Q: A tryptophan marks one end of a largely hydrophobic site on the target, a bacterial TetR family transcriptional regulator. The binder is a two-helix minibinder of 83 residues.

Target: MTHVDAREPQQDRSRATRARLLAAAITCLAELGWSASTVAVVAERAGVSRGAAQHHFPTREALFTAALEHVTRERGEQMRRQFAEQGRQLSTEAIVEVVFGLFSGTFFRAALMLWVAAAAEPQLREQVVPLEARIGREVHRMVVDVLGVDERVDGVRETVQATLDLARGLGLANLLTDDGARRGRIARQWAHTLERTLPR

Starting binder: GDRAAVLLARLISFAFLLDFIDFFMSLVMRAAAARRRDGDGDDEEEDERSNRIVRSLLDLKEDVEEEFEELARELADADDDDD

Co-folded model of the target and the binder:
Amino acid sequence: MTHVDAREPQQDRSRATRARLLAAAITCLAELGWSASTVAVVAERAGVSRGAAQHHFPTREALFTAALEHVTRERGEQMRRQFAEQGRQLSTEAIVEVVFGLFSGTFFRAALMLWVAAAAEPQLREQVVPLEARIGREVHRMVVDVLGVDERVDGVRETVQATLDLARGLGLANLLTDDGARRGRIARQWAHTLERTLPR
Amino acid sequence: GDRAAVLLARLISFAFLLDFIDFFMSLVMRAAAARRRDGDGDDEEEDERSNRIVRSLLDLKEDVEEEFEELARELADADDDDD
């Protein structure tokens, strides 16, 4: 209770336990699906007792809310560091690689599993489908802006849509097999196609 | 429960949008820094475009973060029927 208190060893273990649970939660969702991803199952994956896990997260909802907040922050910071170190140019290939990468990792797999589970609910279409449409529009606009293309030109809008659909398709294929080399080859070829077909 | 899956699906959708915003903002900012480092002269039009994009992404990020937080509060307040 003093102002010079170093952190107790129990507080350090508690923070480490929490971090392990959050990382394990997203992996469980991606690998096992929503129905199987209980606090107990996540605790087992994390190497943490059920009691310790429930101390940190009394409910599954609390666990996954915290996991989403945590992963989103870490993922954004990791990508910013990577780009800073590389000094990457704003090229069509760089843009396509980023778009394909966002749809192809464990985080996207976890999202798919949750969306599939939510799709079984009677009211999903009213609550989630409009949100997904809005998010799709925002992502589309971001890609248009970064590519610097003019959607008033015939075919441009559809070509950007196709790029995002290709990214999603490759991400879906990644559920069965993860072939990053193949994905990279497709990204490079698609970027070449965009450079030859999209006016600037 | 099942309502929780719907709420979490919405939450993860906002999280995914935040990823897009952060990655594209970082990409645009690094490209602008690379132009200055390479000494390719002053490209005022490209710098202005980059600034407009970054401002737009920051505005969107603020809106999306607010929506994410509101939904997370809704999820935290919901009664949970644990099995």

What kind of evidence is there?

A: Every structure and binding effect here is a computed prediction, not an experimental finding. Each mutant alters the binder and is compared with the baseline, the best design so far.

Q: Leu60, on the binder's second helix, rests against the target's Glu138. Is L60I an improvement or a regression?

A: A large predicted regression, with no reliable placement on the target. Isoleucine branches close to the backbone, which may suit this helical position poorly.

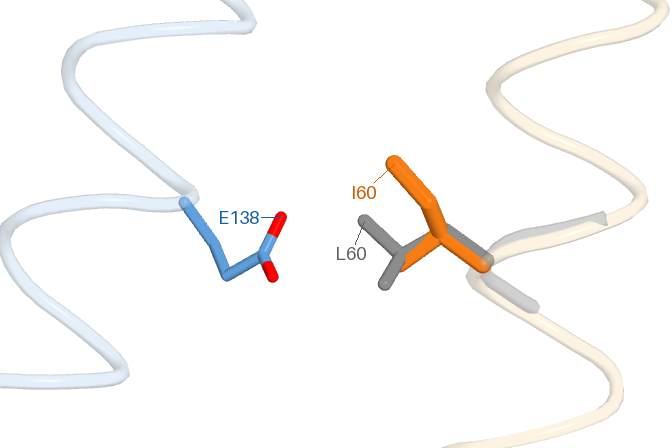
L60I near the target's Glu138, with the old side chain gray, the new one orange and target residues blue. Only one of the repeated predictions is pictured each time, with dashes for its possible hydrogen bonds; only those that persist from model to model count as bonds in the text.

Q: Glu67, on the same helix, forms a salt bridge with the target's Arg134. Does E67M leave binding unchanged?

A: No, predicted binding goes down, and the docking becomes uncertain. Neutral methionine cannot keep the charge pair, a likely cause.

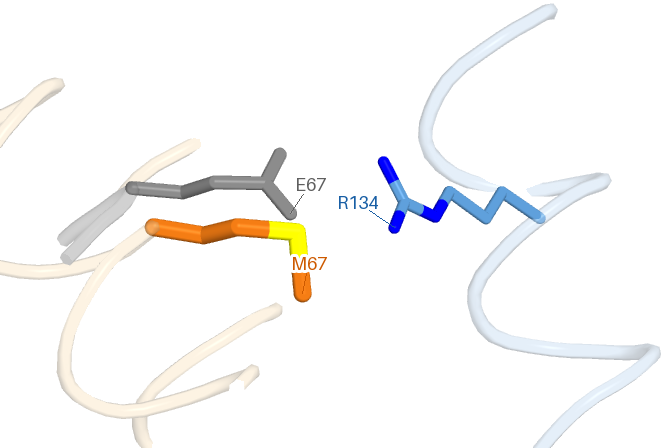
E67M near the target's Arg134.

Q: On the first helix, Ala4 touches the target's Glu61 and Ala9 its Leu114. Would A4M with A9N outcompete the baseline?

A: No, it is predicted to lose badly, with no dependable fit. Either larger side chain could crowd the interface.

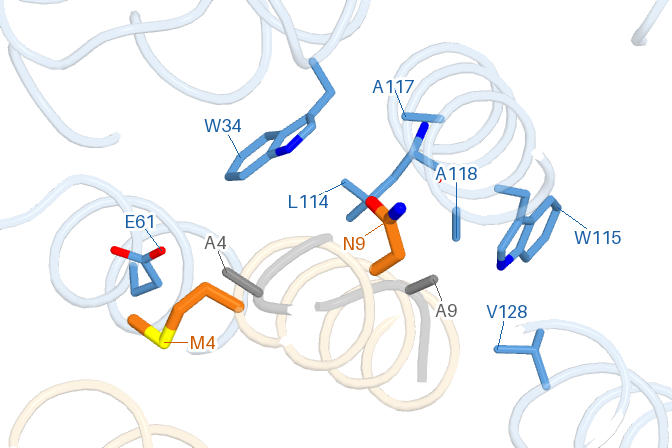
A4M and A9N laid onto the baseline pose, near target residues including Glu61 and Leu114.

Q: Leu8 contacts the target's Trp34, Phe64 and Leu114, while Asp22 pairs with its Arg80. Does L8I with D22W bind more tightly or more loosely?

A: Far more loosely, by prediction, and its position is unresolved. Trp22 gives up a salt bridge and adds bulk, but the two mutations cannot be judged separately here.

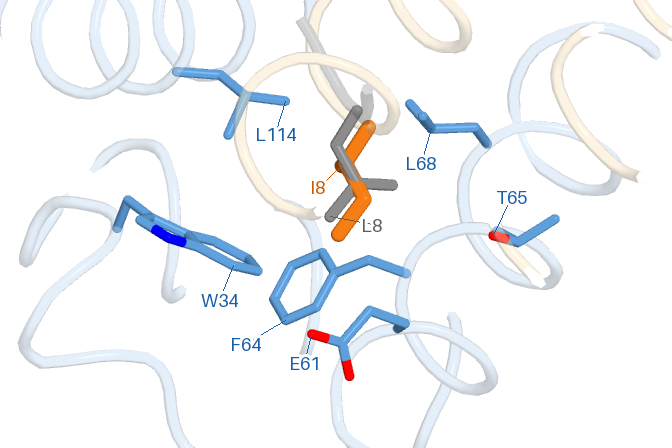
L8I laid onto the baseline pose, near the target's Trp34, Phe64 and Leu114.

Q: Ala9 meets the target's Leu114, and Ile21 its Met142. Is A9M with I21L a gain or a setback?

A: A large computed setback, leaving no trustworthy complex. Position 9 may lack room for methionine, though Leu21 could also be responsible.

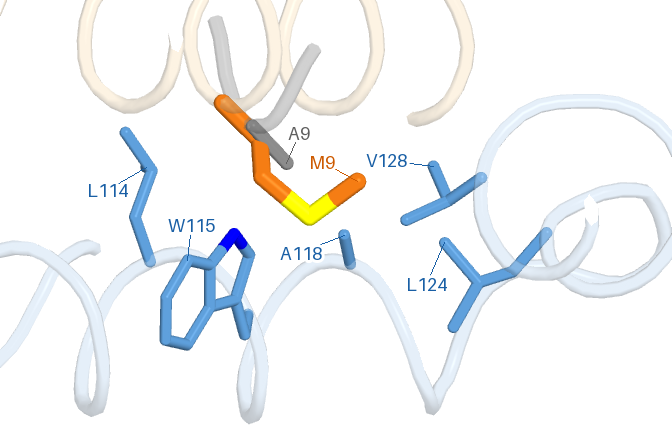
A9M laid onto the baseline pose, near the target's Leu114, Trp115 and Ala118.

Q: A9P changes that same alanine, and I12L changes a residue nestled among the target's Leu68, Phe107, Ala111 and Leu114. Does binding stay the same?

A: No, predicted binding falls sharply, and no clear arrangement emerges. Proline probably disrupts the first helix, so this says little about Leu12.

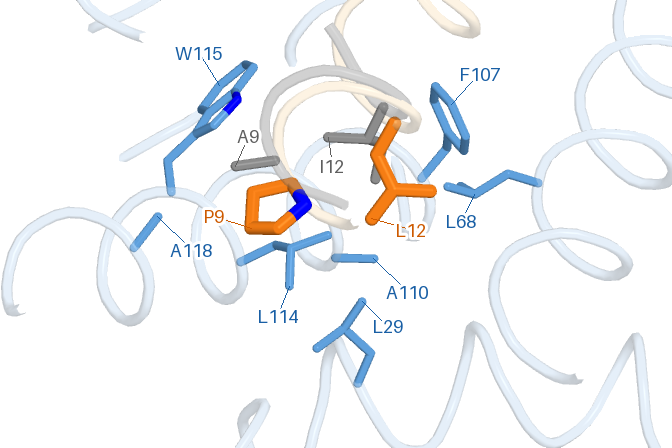
A9P and I12L laid onto the baseline pose, near the target's Leu68, Phe107 and Leu114.

Q: Asp79, near the end of the second helix, has no lasting contact with the target. Would D79G outcompete the baseline?

A: Yes, it is predicted to, and it becomes the baseline. Gly79 makes no steady contact either. Elsewhere, the binder's Leu8 and Ile12 now reach the target's Leu29, and Val6 trades the target's Glu121 for Leu124. Any effect seems indirect, and the contacts do not explain it.

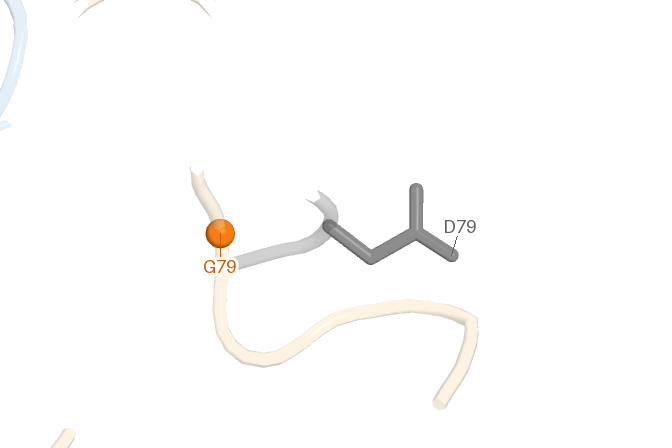
D79G, with no target residue close enough to be drawn.

Q: Leu8 now touches the target's Leu29, Trp34, Phe64 and Leu114, and the binder's Phe68 lies on the target's Leu68 and Glu69. Is L8N with F68I tighter or looser?

A: Much looser in the prediction, with no convincing placement. Polar asparagine probably suits that greasy pocket poorly, though losing the ring at position 68 may contribute.

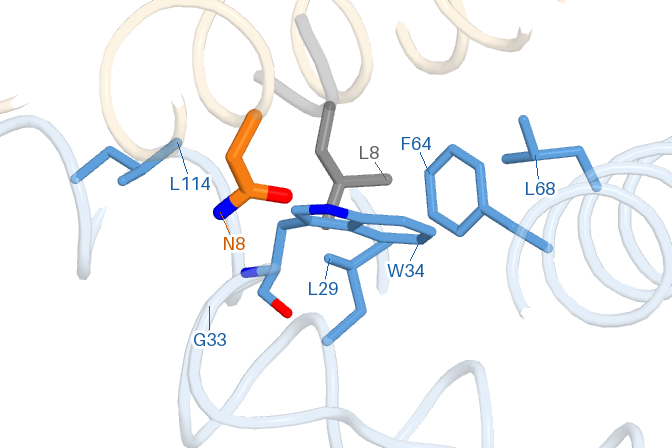
L8N near the target's Leu29, Trp34, Phe64 and Leu114.

Q: Asp2 sits near a like charge, the target's Glu121, and Ile12 in a pocket including its Leu29, Leu68 and Phe107. Is D2R with I12R an improvement or a regression?

A: A large predicted regression, and the binding mode is unclear. Arg2 could relieve repulsion, but burying a charge at position 12 would plausibly cost far more.

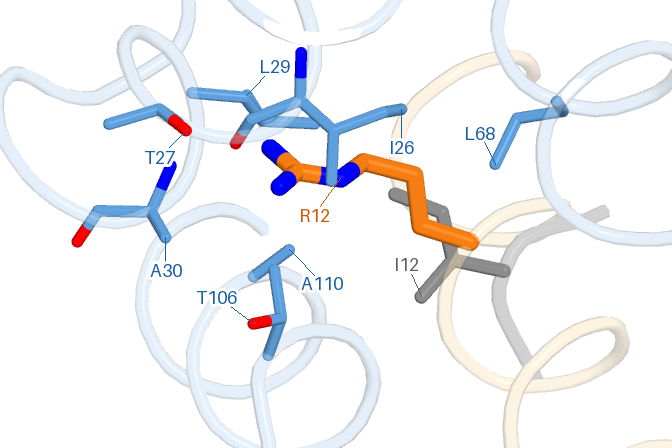
I12R laid onto the baseline pose, near the target's Leu29, Leu68 and Ala110.

Q: Leu17 leans on the target's Ile135 and Glu138. Does L17M leave binding unchanged?

A: No, computed binding drops steeply, without a settled fit. Both side chains are hydrophobic, so leucine's branched shape may be what matters.

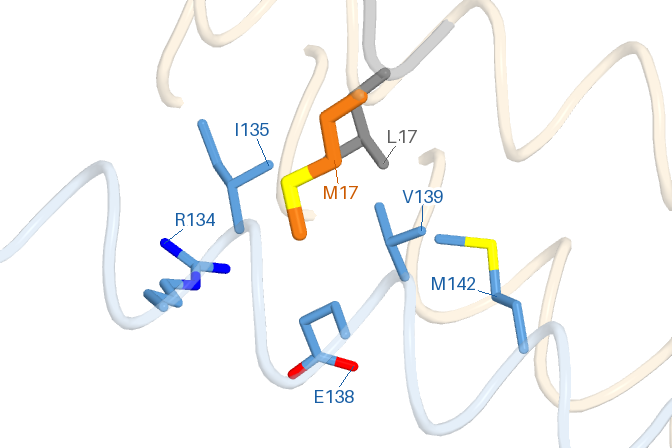
L17M near the target's Ile135 and Glu138.

Q: Leu11 touches the target's Leu68. Would L11Y win against the baseline?

A: No, it is expected to lose by a wide margin, and its docking is doubtful. The tyrosine ring may be too bulky here.

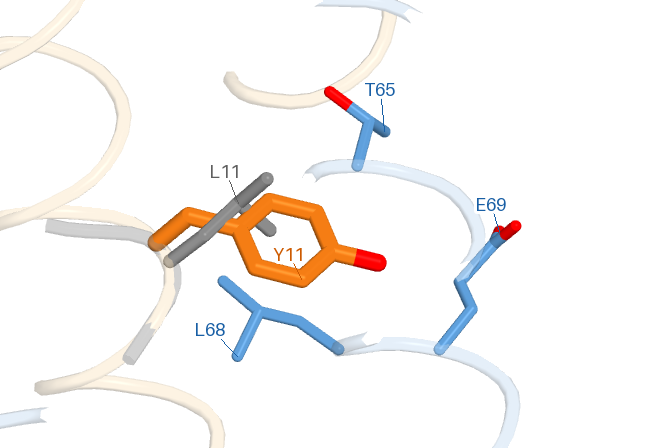
L11Y near the target's Thr65, Leu68 and Glu69.

Q: Ser56, on the second helix, makes no steady target contact. Does S56R bind more tightly or more loosely?

A: Far more tightly, by prediction, so it is carried forward. Arg56 forms a salt bridge with the target's Asp145. Arginine's length and charge probably recruit an acid that serine cannot reach.

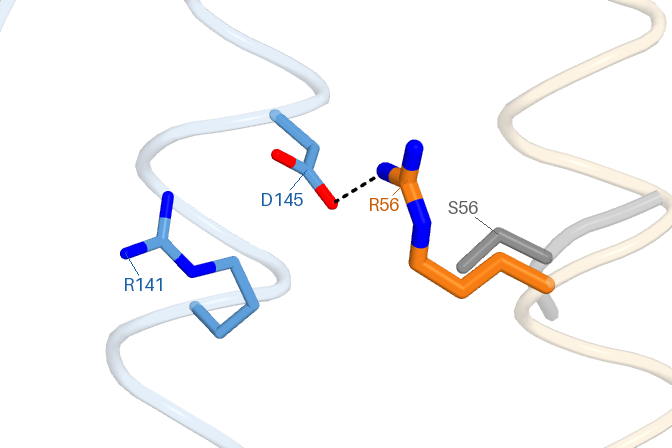
S56R near the target's Arg141 and Asp145.

Q: Phe20 sits among the target's Leu102, Phe103, Val139 and Met142. Is F20M a step forward or back?

A: A predicted step back. Met20 keeps the other partners but loses the target's Met142, suggesting that the broad ring fills this pocket better.

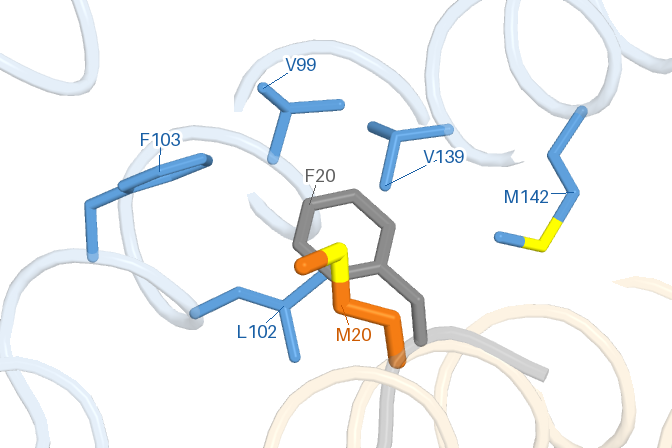
F20M near the target's Leu102, Phe103, Val139 and Met142.

Q: Leu75, late in the second helix, touches the target's Glu61 and Thr65. Does L75F leave binding unchanged?

A: Yes, predicted binding is about the same, and the baseline stays. Phe75 gains the target's Trp34 and Phe64 but loses its Thr65, while the binder's Ala4 leaves the target's Glu61. The trade seems to even out.

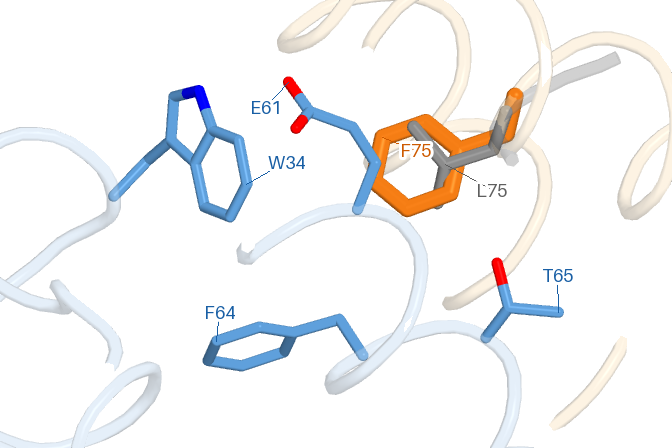
L75F near the target's Trp34, Glu61, Phe64 and Thr65.

Q: Phe16 contacts the target's Leu102, Phe103, Phe107 and Phe108, and Phe24 its Val98, Val99, Met142, Val143 and Val146. Would F16H with F24W outcompete the baseline?

A: No, it is predicted to fall far behind. His16 hydrogen-bonds to the backbone of the target's Leu102 but loses its Phe107 and Phe108. Trp24 swaps the target's Val98 for Ile95. A polar ring in an aromatic cluster is a likely cost, though neither mutation is isolated.

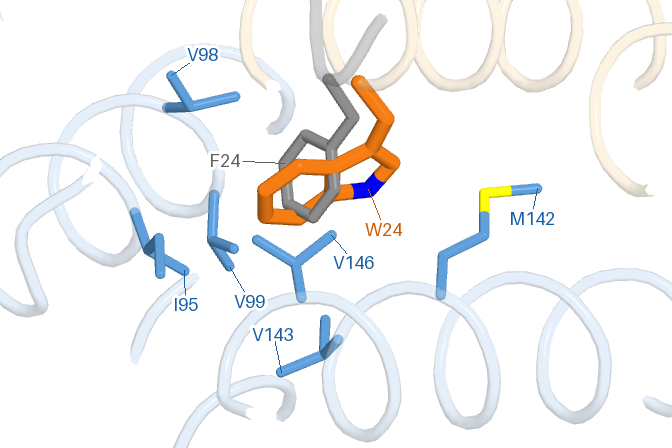
F24W near the target's Ile95, Val98, Val99 and Met142.

Q: Leu8 currently touches the target's Leu29, Trp34 and Leu114, and Arg30 lies against its Phe83. Is L8I with R30A tighter or looser?

A: Tighter, as modelled, and both mutations join the baseline. Ile8 adds the target's Phe64. Ala30 keeps contact with the target's Phe83, which the binder's Ser26 now also reaches. Closer packing at either end could explain the gain. The earlier loss with L8I may therefore reflect D22W, although the baseline differed.

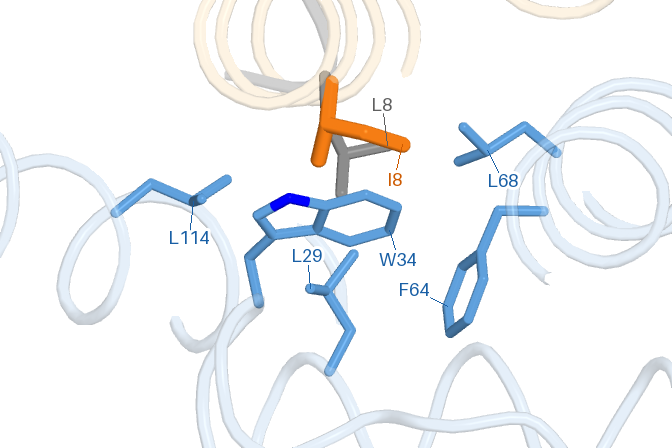
L8I near the target's Leu29, Trp34, Phe64 and Leu114.

Q: Asp19 forms a salt bridge with the target's Arg75 and touches its Leu102 and Phe107. Is D19E an improvement or a regression?

A: Neither; it is predicted to perform on par and is not kept. Glu19 retains the same partners, so either acid seems to serve.

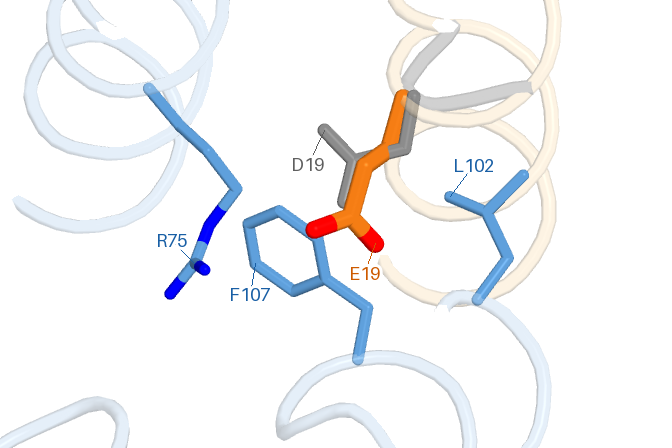
D19E near the target's Arg75, Leu102 and Phe107.

Q: Which design is best overall?

A: The one carrying L8I, R30A, S56R and D79G, which is predicted to bind far better than the start.

Final binder: GDRAAVLIARLISFAFLLDFIDFFMSLVMAAAAARRRDGDGDDEEEDERSNRIVRRLLDLKEDVEEEFEELARELADAGDDDD

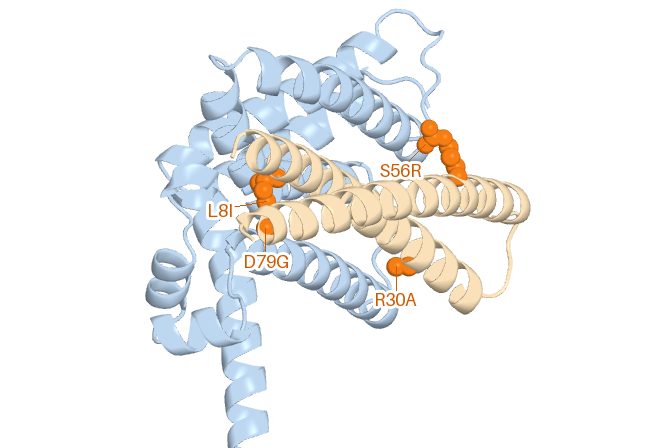
The final complex, with the target pale blue, the binder pale orange and side chains that differ from the start as orange spheres.

Q: What does this target want from a binder?

A: The predictions favor a hydrophobic face along the first helix. The binder's Ile8 and Ile12 fill the region around the target's Leu29, Trp34 and Leu114, while Phe16, Phe20, Phe23 and Phe24 cover the stretch around its Val98, Leu102, Phe103 and Met142. They also favor leucine at binder positions 11, 17 and 60, where each replacement fares badly, and tentatively alanine at 9.

Around that core they favor complementary charges: the binder's Arg56 against the target's Asp145, Glu67 against its Arg134, and either acid at 19 against its Arg75. Position 75 of the binder accepts leucine or phenylalanine.

They disfavor extra bulk at 11 and methionine at 17, 20 or 67. Polar or charged side chains at 8, 12 and 16, tryptophan at 22 and proline within the first helix also look best avoided, though that evidence comes only from paired mutations.